Redesigning a minibinder for cytochrome c oxidase assembly factor 6

The target is cytochrome c oxidase assembly factor 6 from sordariomyceta.

Target sequence: MGLFGLFGSADDKRKEEVRTGARAPDRTERKQCWDARDNFYKCLDKHEVIDSLNGDGKKIAEKHCSSENKAFEENCASAWVTYFKRYRIADYQKKKTFERLEKEGANKMGIEGSGDMPGSKKV

Starting binder: GEEEEAMNEMLEEMMDKEFDDMMRLVRRLRKKHGLSDEQMASIFNELADELVQMFPEEKRKSVIKEFTRRFAKEMKKQ

Co-folded model of the target and the binder:
Amino acid sequence: MGLFGLFGSADDKRKEEVRTGARAPDRTERKQCWDARDNFYKCLDKHEVIDSLNGDGKKIAEKHCSSENKAFEENCASAWVTYFKRYRIADYQKKKTFERLEKEGANKMGIEGSGDMPGSKKV
Amino acid sequence: GEEEEAMNEMLEEMMDKEFDDMMRLVRRLRKKHGLSDEQMASIFNELADELVQMFPEEKRKSVIKEFTRRFAKEMKKQ
């Protein structure tokens, strides 16, 4: 009963159940998913890929980050993998918007040339 | 089920984080530029409309309502 095939088969079944959504991940399995996600994100950062789902970013990720992606896909529910990849794209857009507002916020609010008294222009 | 509940818990944590990020930016802009409450609300609403895209489409209306509710509460504390 201690054959390596029995151990591998049981672990593979649990991972498949989490991946397909047949069983919810426990706390340890969630941490493994997030760690694998973060490792995949680090690889994408290294290659300056934001969008790993489409276009050139997908090709670069497949070429340079395939092992990290495989670990990510193996340790997370499939729906969560897709969601996290889309979230990365939206997070990048958020960061660009925050940078823009930090530079242009006063001007966008009708505060032309006066950072000292932004409200006086309207009233 | 259990998977839906785990996803909702993660989405709740994300909503908390994104709201805090928006408030941190809005408060920093107010301090730096002396924004009125009306200007803060305008910036917050623009951010909320954009950041709601981070959430599944079926959740976006509820997320926007919650962002708005939380912002109103934060402005009363000030």

All structures and binding outcomes described here are computed predictions, not measurements.

1. True or false: D to I at position 21 with E to K at position 38 is predicted to favor binding over the starting design. Prediction: False; it would disfavor binding, so the starting design remains the incumbent. In the binder's first helix, D21 forms a salt bridge with target K94 and rests against target F98. I21 holds neither, and the binder shifts. Position 38 has no stable partner either way, so the lost charge pair is the likelier cause.

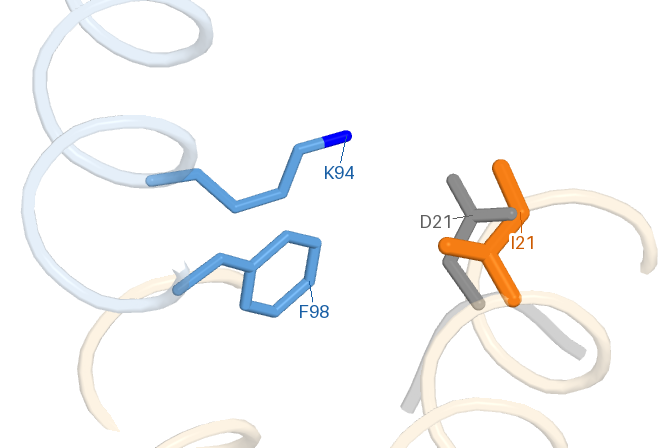
D to I at position 21, with the old side chain gray, the new one orange, and target K94 and F98 blue. Each close-up shows one of several predicted models, with close polar atoms joined by dashes; some don't hold up in repeat predictions, and the text doesn't count them.

2. Is it correct to expect that K to I at position 32, S to D at position 42 and I to Q at position 43 together outperform the incumbent? Prediction: No; the variant underperforms and is dropped. In the binder's second helix, I43 lies against target M109, whereas polar Q43 only grazes target L101. Binder positions 32 and 42 lose their faint contacts, and the binder moves. Giving up a hydrophobic contact may contribute.

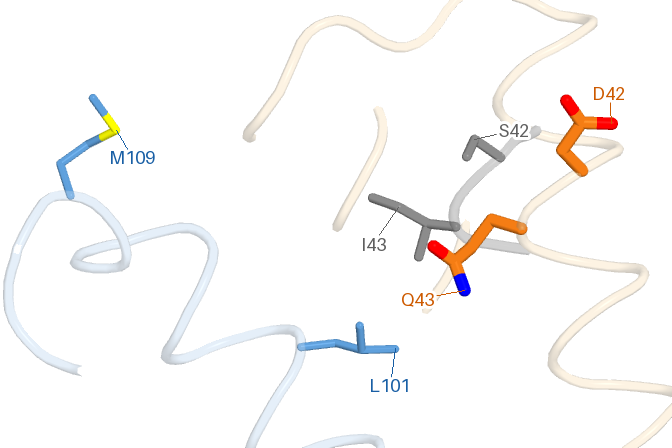
I to Q at position 43 and S to D at position 42, with target L101 and M109.

3. Do E to P at position 18, L to Q at position 25 and L to M at position 35 improve modelled binding, or are they a liability? Prediction: They are a large liability, and the incumbent stays. Binder E18 hydrogen-bonds to target Y87 and pairs with target K94, while binder L25 covers target F98 and E102. The variant cannot be placed reliably, so its contacts are unknown. Proline may disrupt the first helix, and glutamine may suit the aromatic patch poorly.

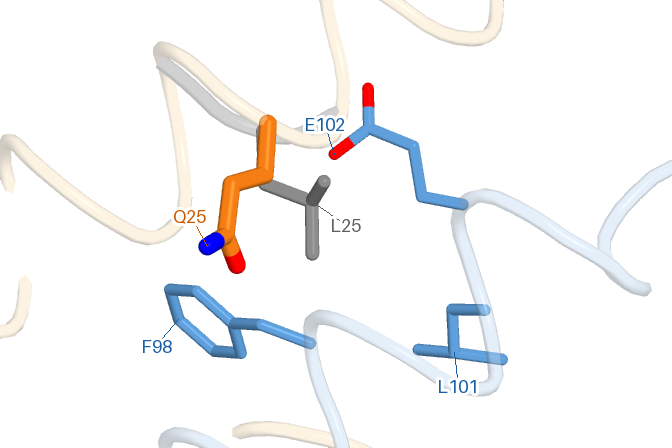
L to Q at position 25, overlaid on the earlier complex, with target F98, L101 and E102.

4. Do E to Y at position 38 and S to Y at position 42 reduce predicted affinity? Prediction: Yes, it seems to fall sharply, and neither is kept. Binder E38 has no lasting contact, and binder S42 just brushes target M109. Bulky rings might crowd this region, but the variant has no dependable placement, and the old contacts do not explain so large a loss.

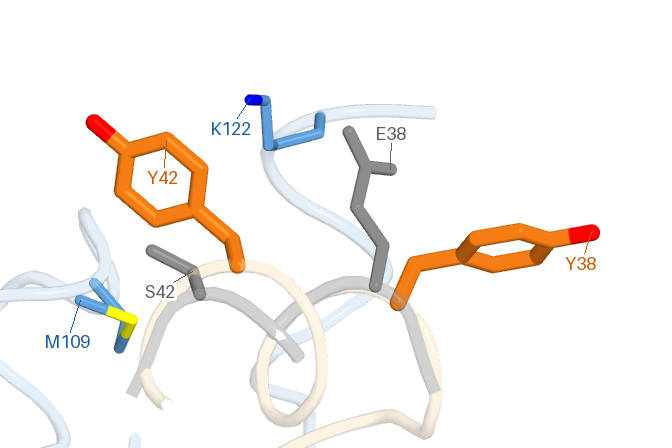
S to Y at position 42 and E to Y at position 38, overlaid on the earlier complex, with target M109 and K122.

5. True or false: M to Y at position 10 with H to Y at position 33 is expected to favor binding. Prediction: True, and this variant becomes the incumbent. Binder Y10 keeps methionine's contacts with target W80 and Y83, though not F84, setting a ring among aromatic neighbors. Binder Y33 keeps histidine's contact with target A106, reaches target I111 and hydrogen-bonds to the backbone of target E102. Either tyrosine could account for the gain.

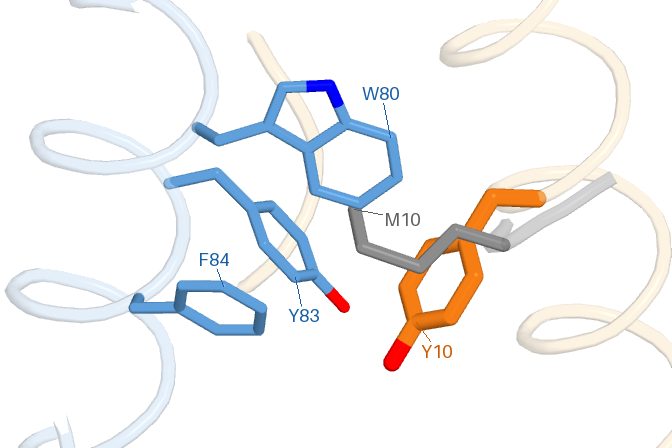
M to Y at position 10, with target W80, Y83 and F84.

6. Is it correct to expect that D to F at position 21 with L to M at position 51 outperforms the incumbent? Prediction: No; it falls far behind and is discarded. Binder F21 still touches target K94 but cannot form a salt bridge, and it leaves target F98. Binder M51 meets target K94 as leucine does. The binder shifts, and its L47 also loses target F98. Removing the acid is again a plausible cause.

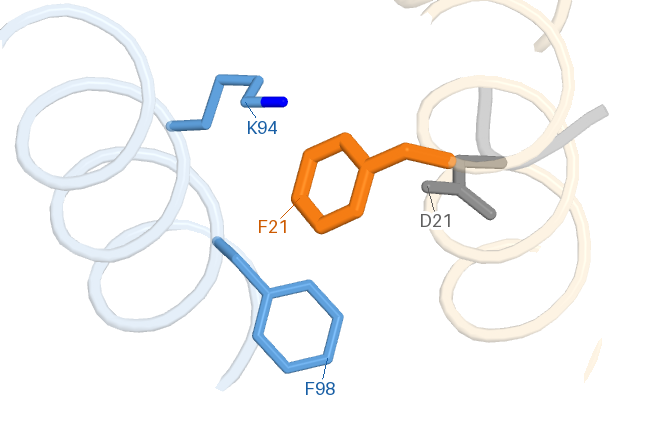
D to F at position 21, with target K94 and F98.

7. Do Q to E at position 39 and E to V at position 50 improve modelled binding, or are they a liability? Prediction: They improve it, and both carry forward. In the binder's second helix, position 39 goes from no stable contact to skimming target A106, and position 50 trades target T97 for Q93. Valine may be easier to bury than charged glutamate, but these modest contact changes do not clearly explain the gain.

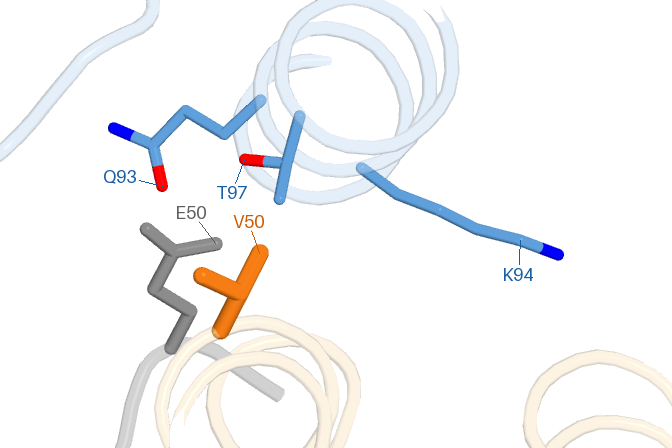
E to V at position 50, with target Q93, K94 and T97.

8. Do D to E at position 21, L to F at position 25 and M to L at position 54 reduce predicted affinity? Prediction: No, it seems to increase, making this the incumbent. Binder E21 preserves the salt bridge to target K94, and binder F25 offers target F98 and L101 a larger hydrophobic face. Binder L54 stays against target Y87, A90 and D91 but leaves K94. Elsewhere, binder K32 gains a salt bridge to target E102. The credit belongs to the combination.

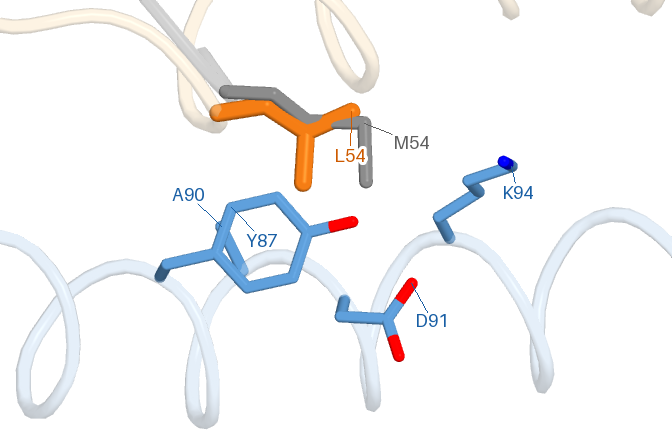
M to L at position 54, with target Y87, A90, D91 and K94.

9. True or false: G to N at position 1 with A to E at position 6 is predicted to favor binding. Prediction: False; binding would be about the same, so the incumbent stays. Binder A6 scarcely reaches target R30 and W80, while E6 forms a salt bridge with target R30 and meets target P25. Binder position 1 stays unengaged. The new charge pair may only repay the cost of shedding water.

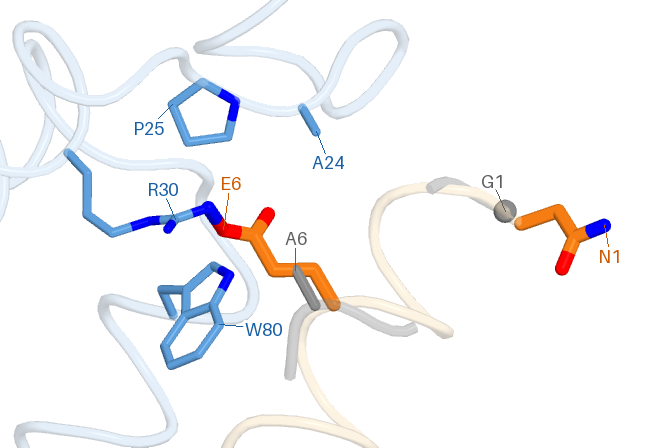
A to E at position 6 and G to N at position 1, with target A24, P25, R30 and W80.

10. Is it correct to expect that A to E at position 6 with M to I at position 15 outperforms the incumbent? Prediction: No; performance is on par, and neither is adopted. Binder E6 again pairs with target R30, and position 15 has no stable contact before or after. Binder L29 loses target L101, and binder Y33 loses its hydrogen bond but reaches target M109, so gains and losses may cancel.

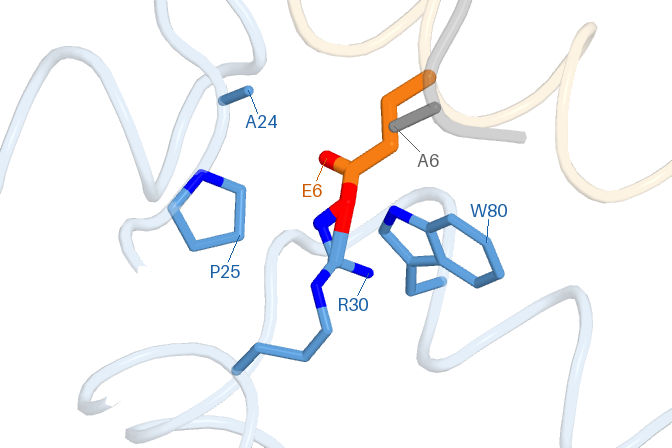
A to E at position 6, with target A24, P25, R30 and W80.

11. Do L to F at position 29, E to I at position 38 and L to Q at position 47 improve modelled binding, or are they a liability? Prediction: They are a severe liability and are dropped. Binder L29 sits against target L101 and E102, and binder L47 against target F98 and L101, while binder E38 is unengaged. No trustworthy complex emerges for the variant. Glutamine may spoil the hydrophobic cluster, or phenylalanine may overfill it.

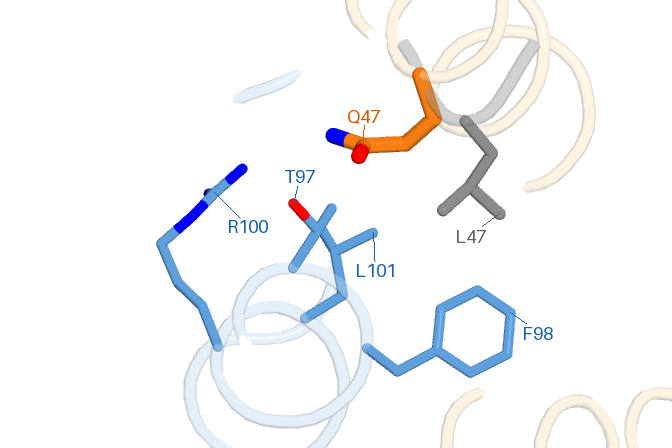
L to Q at position 47, overlaid on the earlier complex, with target T97, F98, R100 and L101.

12. Do G to N at position 1, A to E at position 6 and M to I at position 15 reduce predicted affinity? Prediction: No, it seems steady, and the incumbent remains. Binder N1 now brushes target G21, binder E6 pairs with target R30, and position 15 still lacks a partner. Binder L29 again leaves target L101, perhaps offsetting the additions.

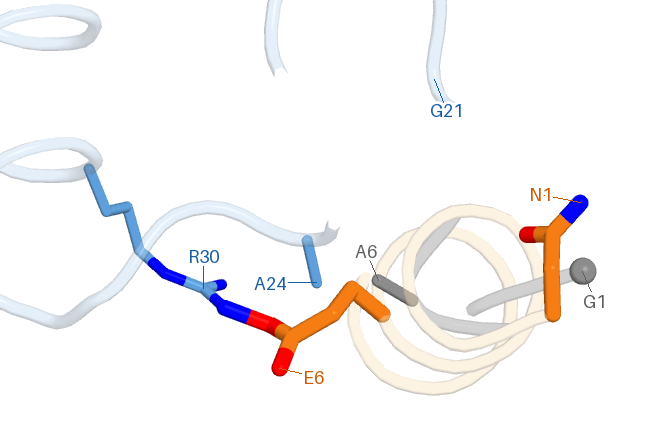
A to E at position 6 and G to N at position 1, with target G21, A24 and R30.

13. True or false: E to T at position 3 with A to E at position 6 is expected to favor binding. Prediction: False; binding would be essentially unaffected, and neither is kept. Binder E3 leans on target W80, whereas the shorter T3 only skims it and nearby residues. Binder E6 adds a hydrogen bond to that tryptophan alongside its salt bridge to target R30. One glutamate may simply stand in for the other.

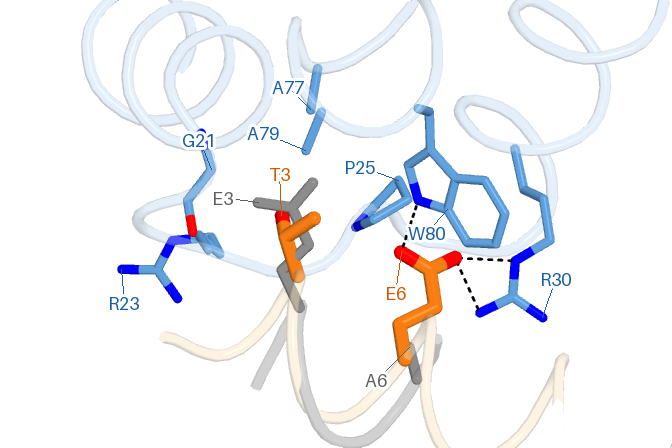
E to T at position 3 and A to E at position 6, with target G21, R23, P25, R30, A77, A79 and W80.

14. Is it correct to expect that E to F at position 21 with E to W at position 39 outperforms the incumbent? Prediction: No; it underperforms and is set aside. Binder F21 touches target K94 and F98 but forfeits the salt bridge. Binder W39 finds target M109 where glutamate has no firm partner, while binder L29 loses target L101 and E102. The result fits a preference for an acid at position 21, without isolating it.

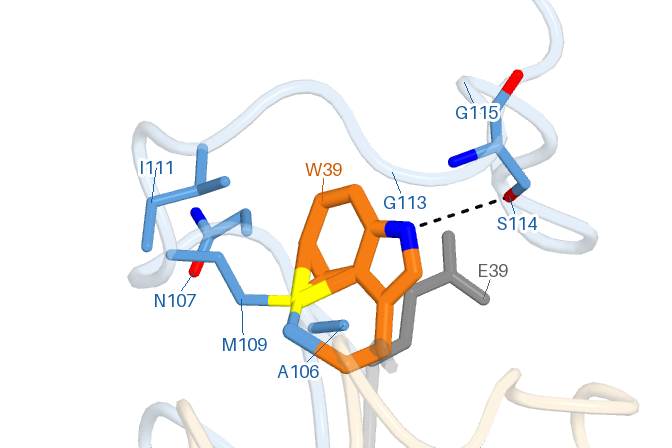
E to W at position 39, with target A106, N107, M109, I111, G113, S114 and G115.

15. Do Y to T at position 10 and E to H at position 46 improve modelled binding, or are they a liability? Prediction: They are a liability, so the incumbent holds. Binder Y10 nestles among target W34, W80 and Y83, none of which the small T10 retains. At binder position 46, a salt bridge to target R100 becomes a hydrogen bond. The binder also shifts, its L11 leaving target Y83. Both replacements plausibly cost something.

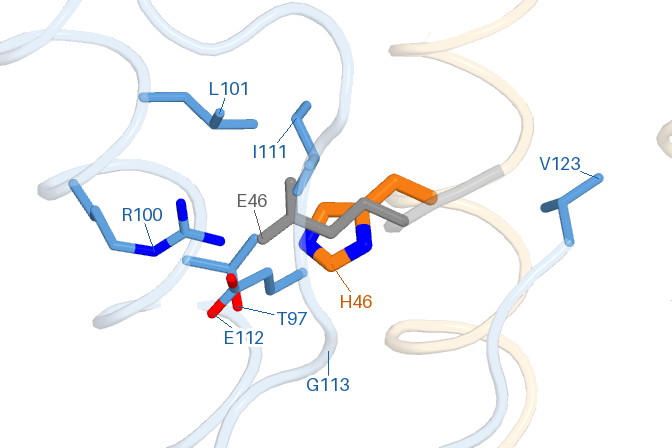
E to H at position 46, with target residues including T97, R100 and L101.

16. Do L to I at position 11 and L to F at position 54 reduce predicted affinity? Prediction: Yes, it seems to drop steeply, and both are rejected. Binder L11 contacts target Y83, but the differently branched I11 does not. Binder F54 keeps leucine's contacts, including a backbone hydrogen bond with target Y83, and adds target K94, yet the binder moves. The rigid ring may fit less readily than leucine or methionine, or the loss at position 11 may matter more.

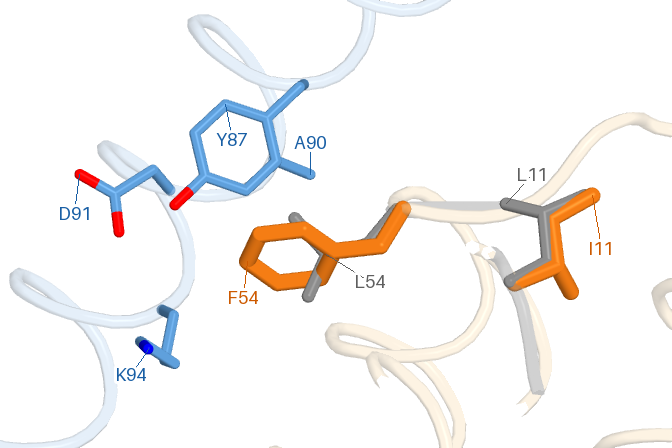
L to F at position 54 and L to I at position 11, with the old binder overlaid on the new complex, beside target Y87, A90, D91 and K94.

The best design overall is variant 8, which includes the replacements from variants 5 and 7 and is predicted to bind far better than the start.

Final binder: GEEEEAMNEYLEEMMDKEFDEMMRFVRRLRKKYGLSDEEMASIFNELADVLVQLFPEEKRKSVIKEFTRRFAKEMKKQ

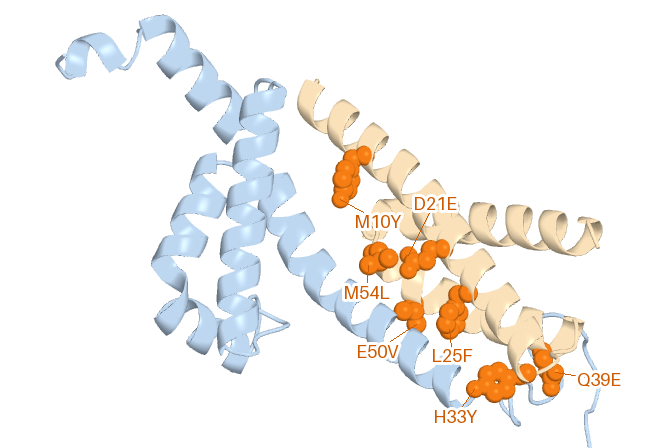
The whole final complex, with the target pale blue, the binder pale orange and side chains that differ from the start as orange spheres.

The predictions favor a binder that covers two hydrophobic areas. Around target W80, Y83 and Y87, they favor an aromatic residue at binder position 10 and nonpolar, nonaromatic ones at 7, 11, 14 and 54. Against target F98 and L101, they favor binder F25, L29 and L47, with V50 nearby and Y33 hydrogen-bonding to the target backbone. Complementary charges line these areas: binder acids at 18 and 21 for target K94, an acid at 46 for target R100, and bases at 28 and 32 for target E102.

Because the replacements come in groups, each single preference is an inference. The predictions argue against removing the acid at binder position 21, putting proline at 18 or polar residues at 25, 43 or 47, shrinking position 10, and adding bulky rings at 38, 42 or 54. An extra salt bridge from position 6 brings no predicted gain.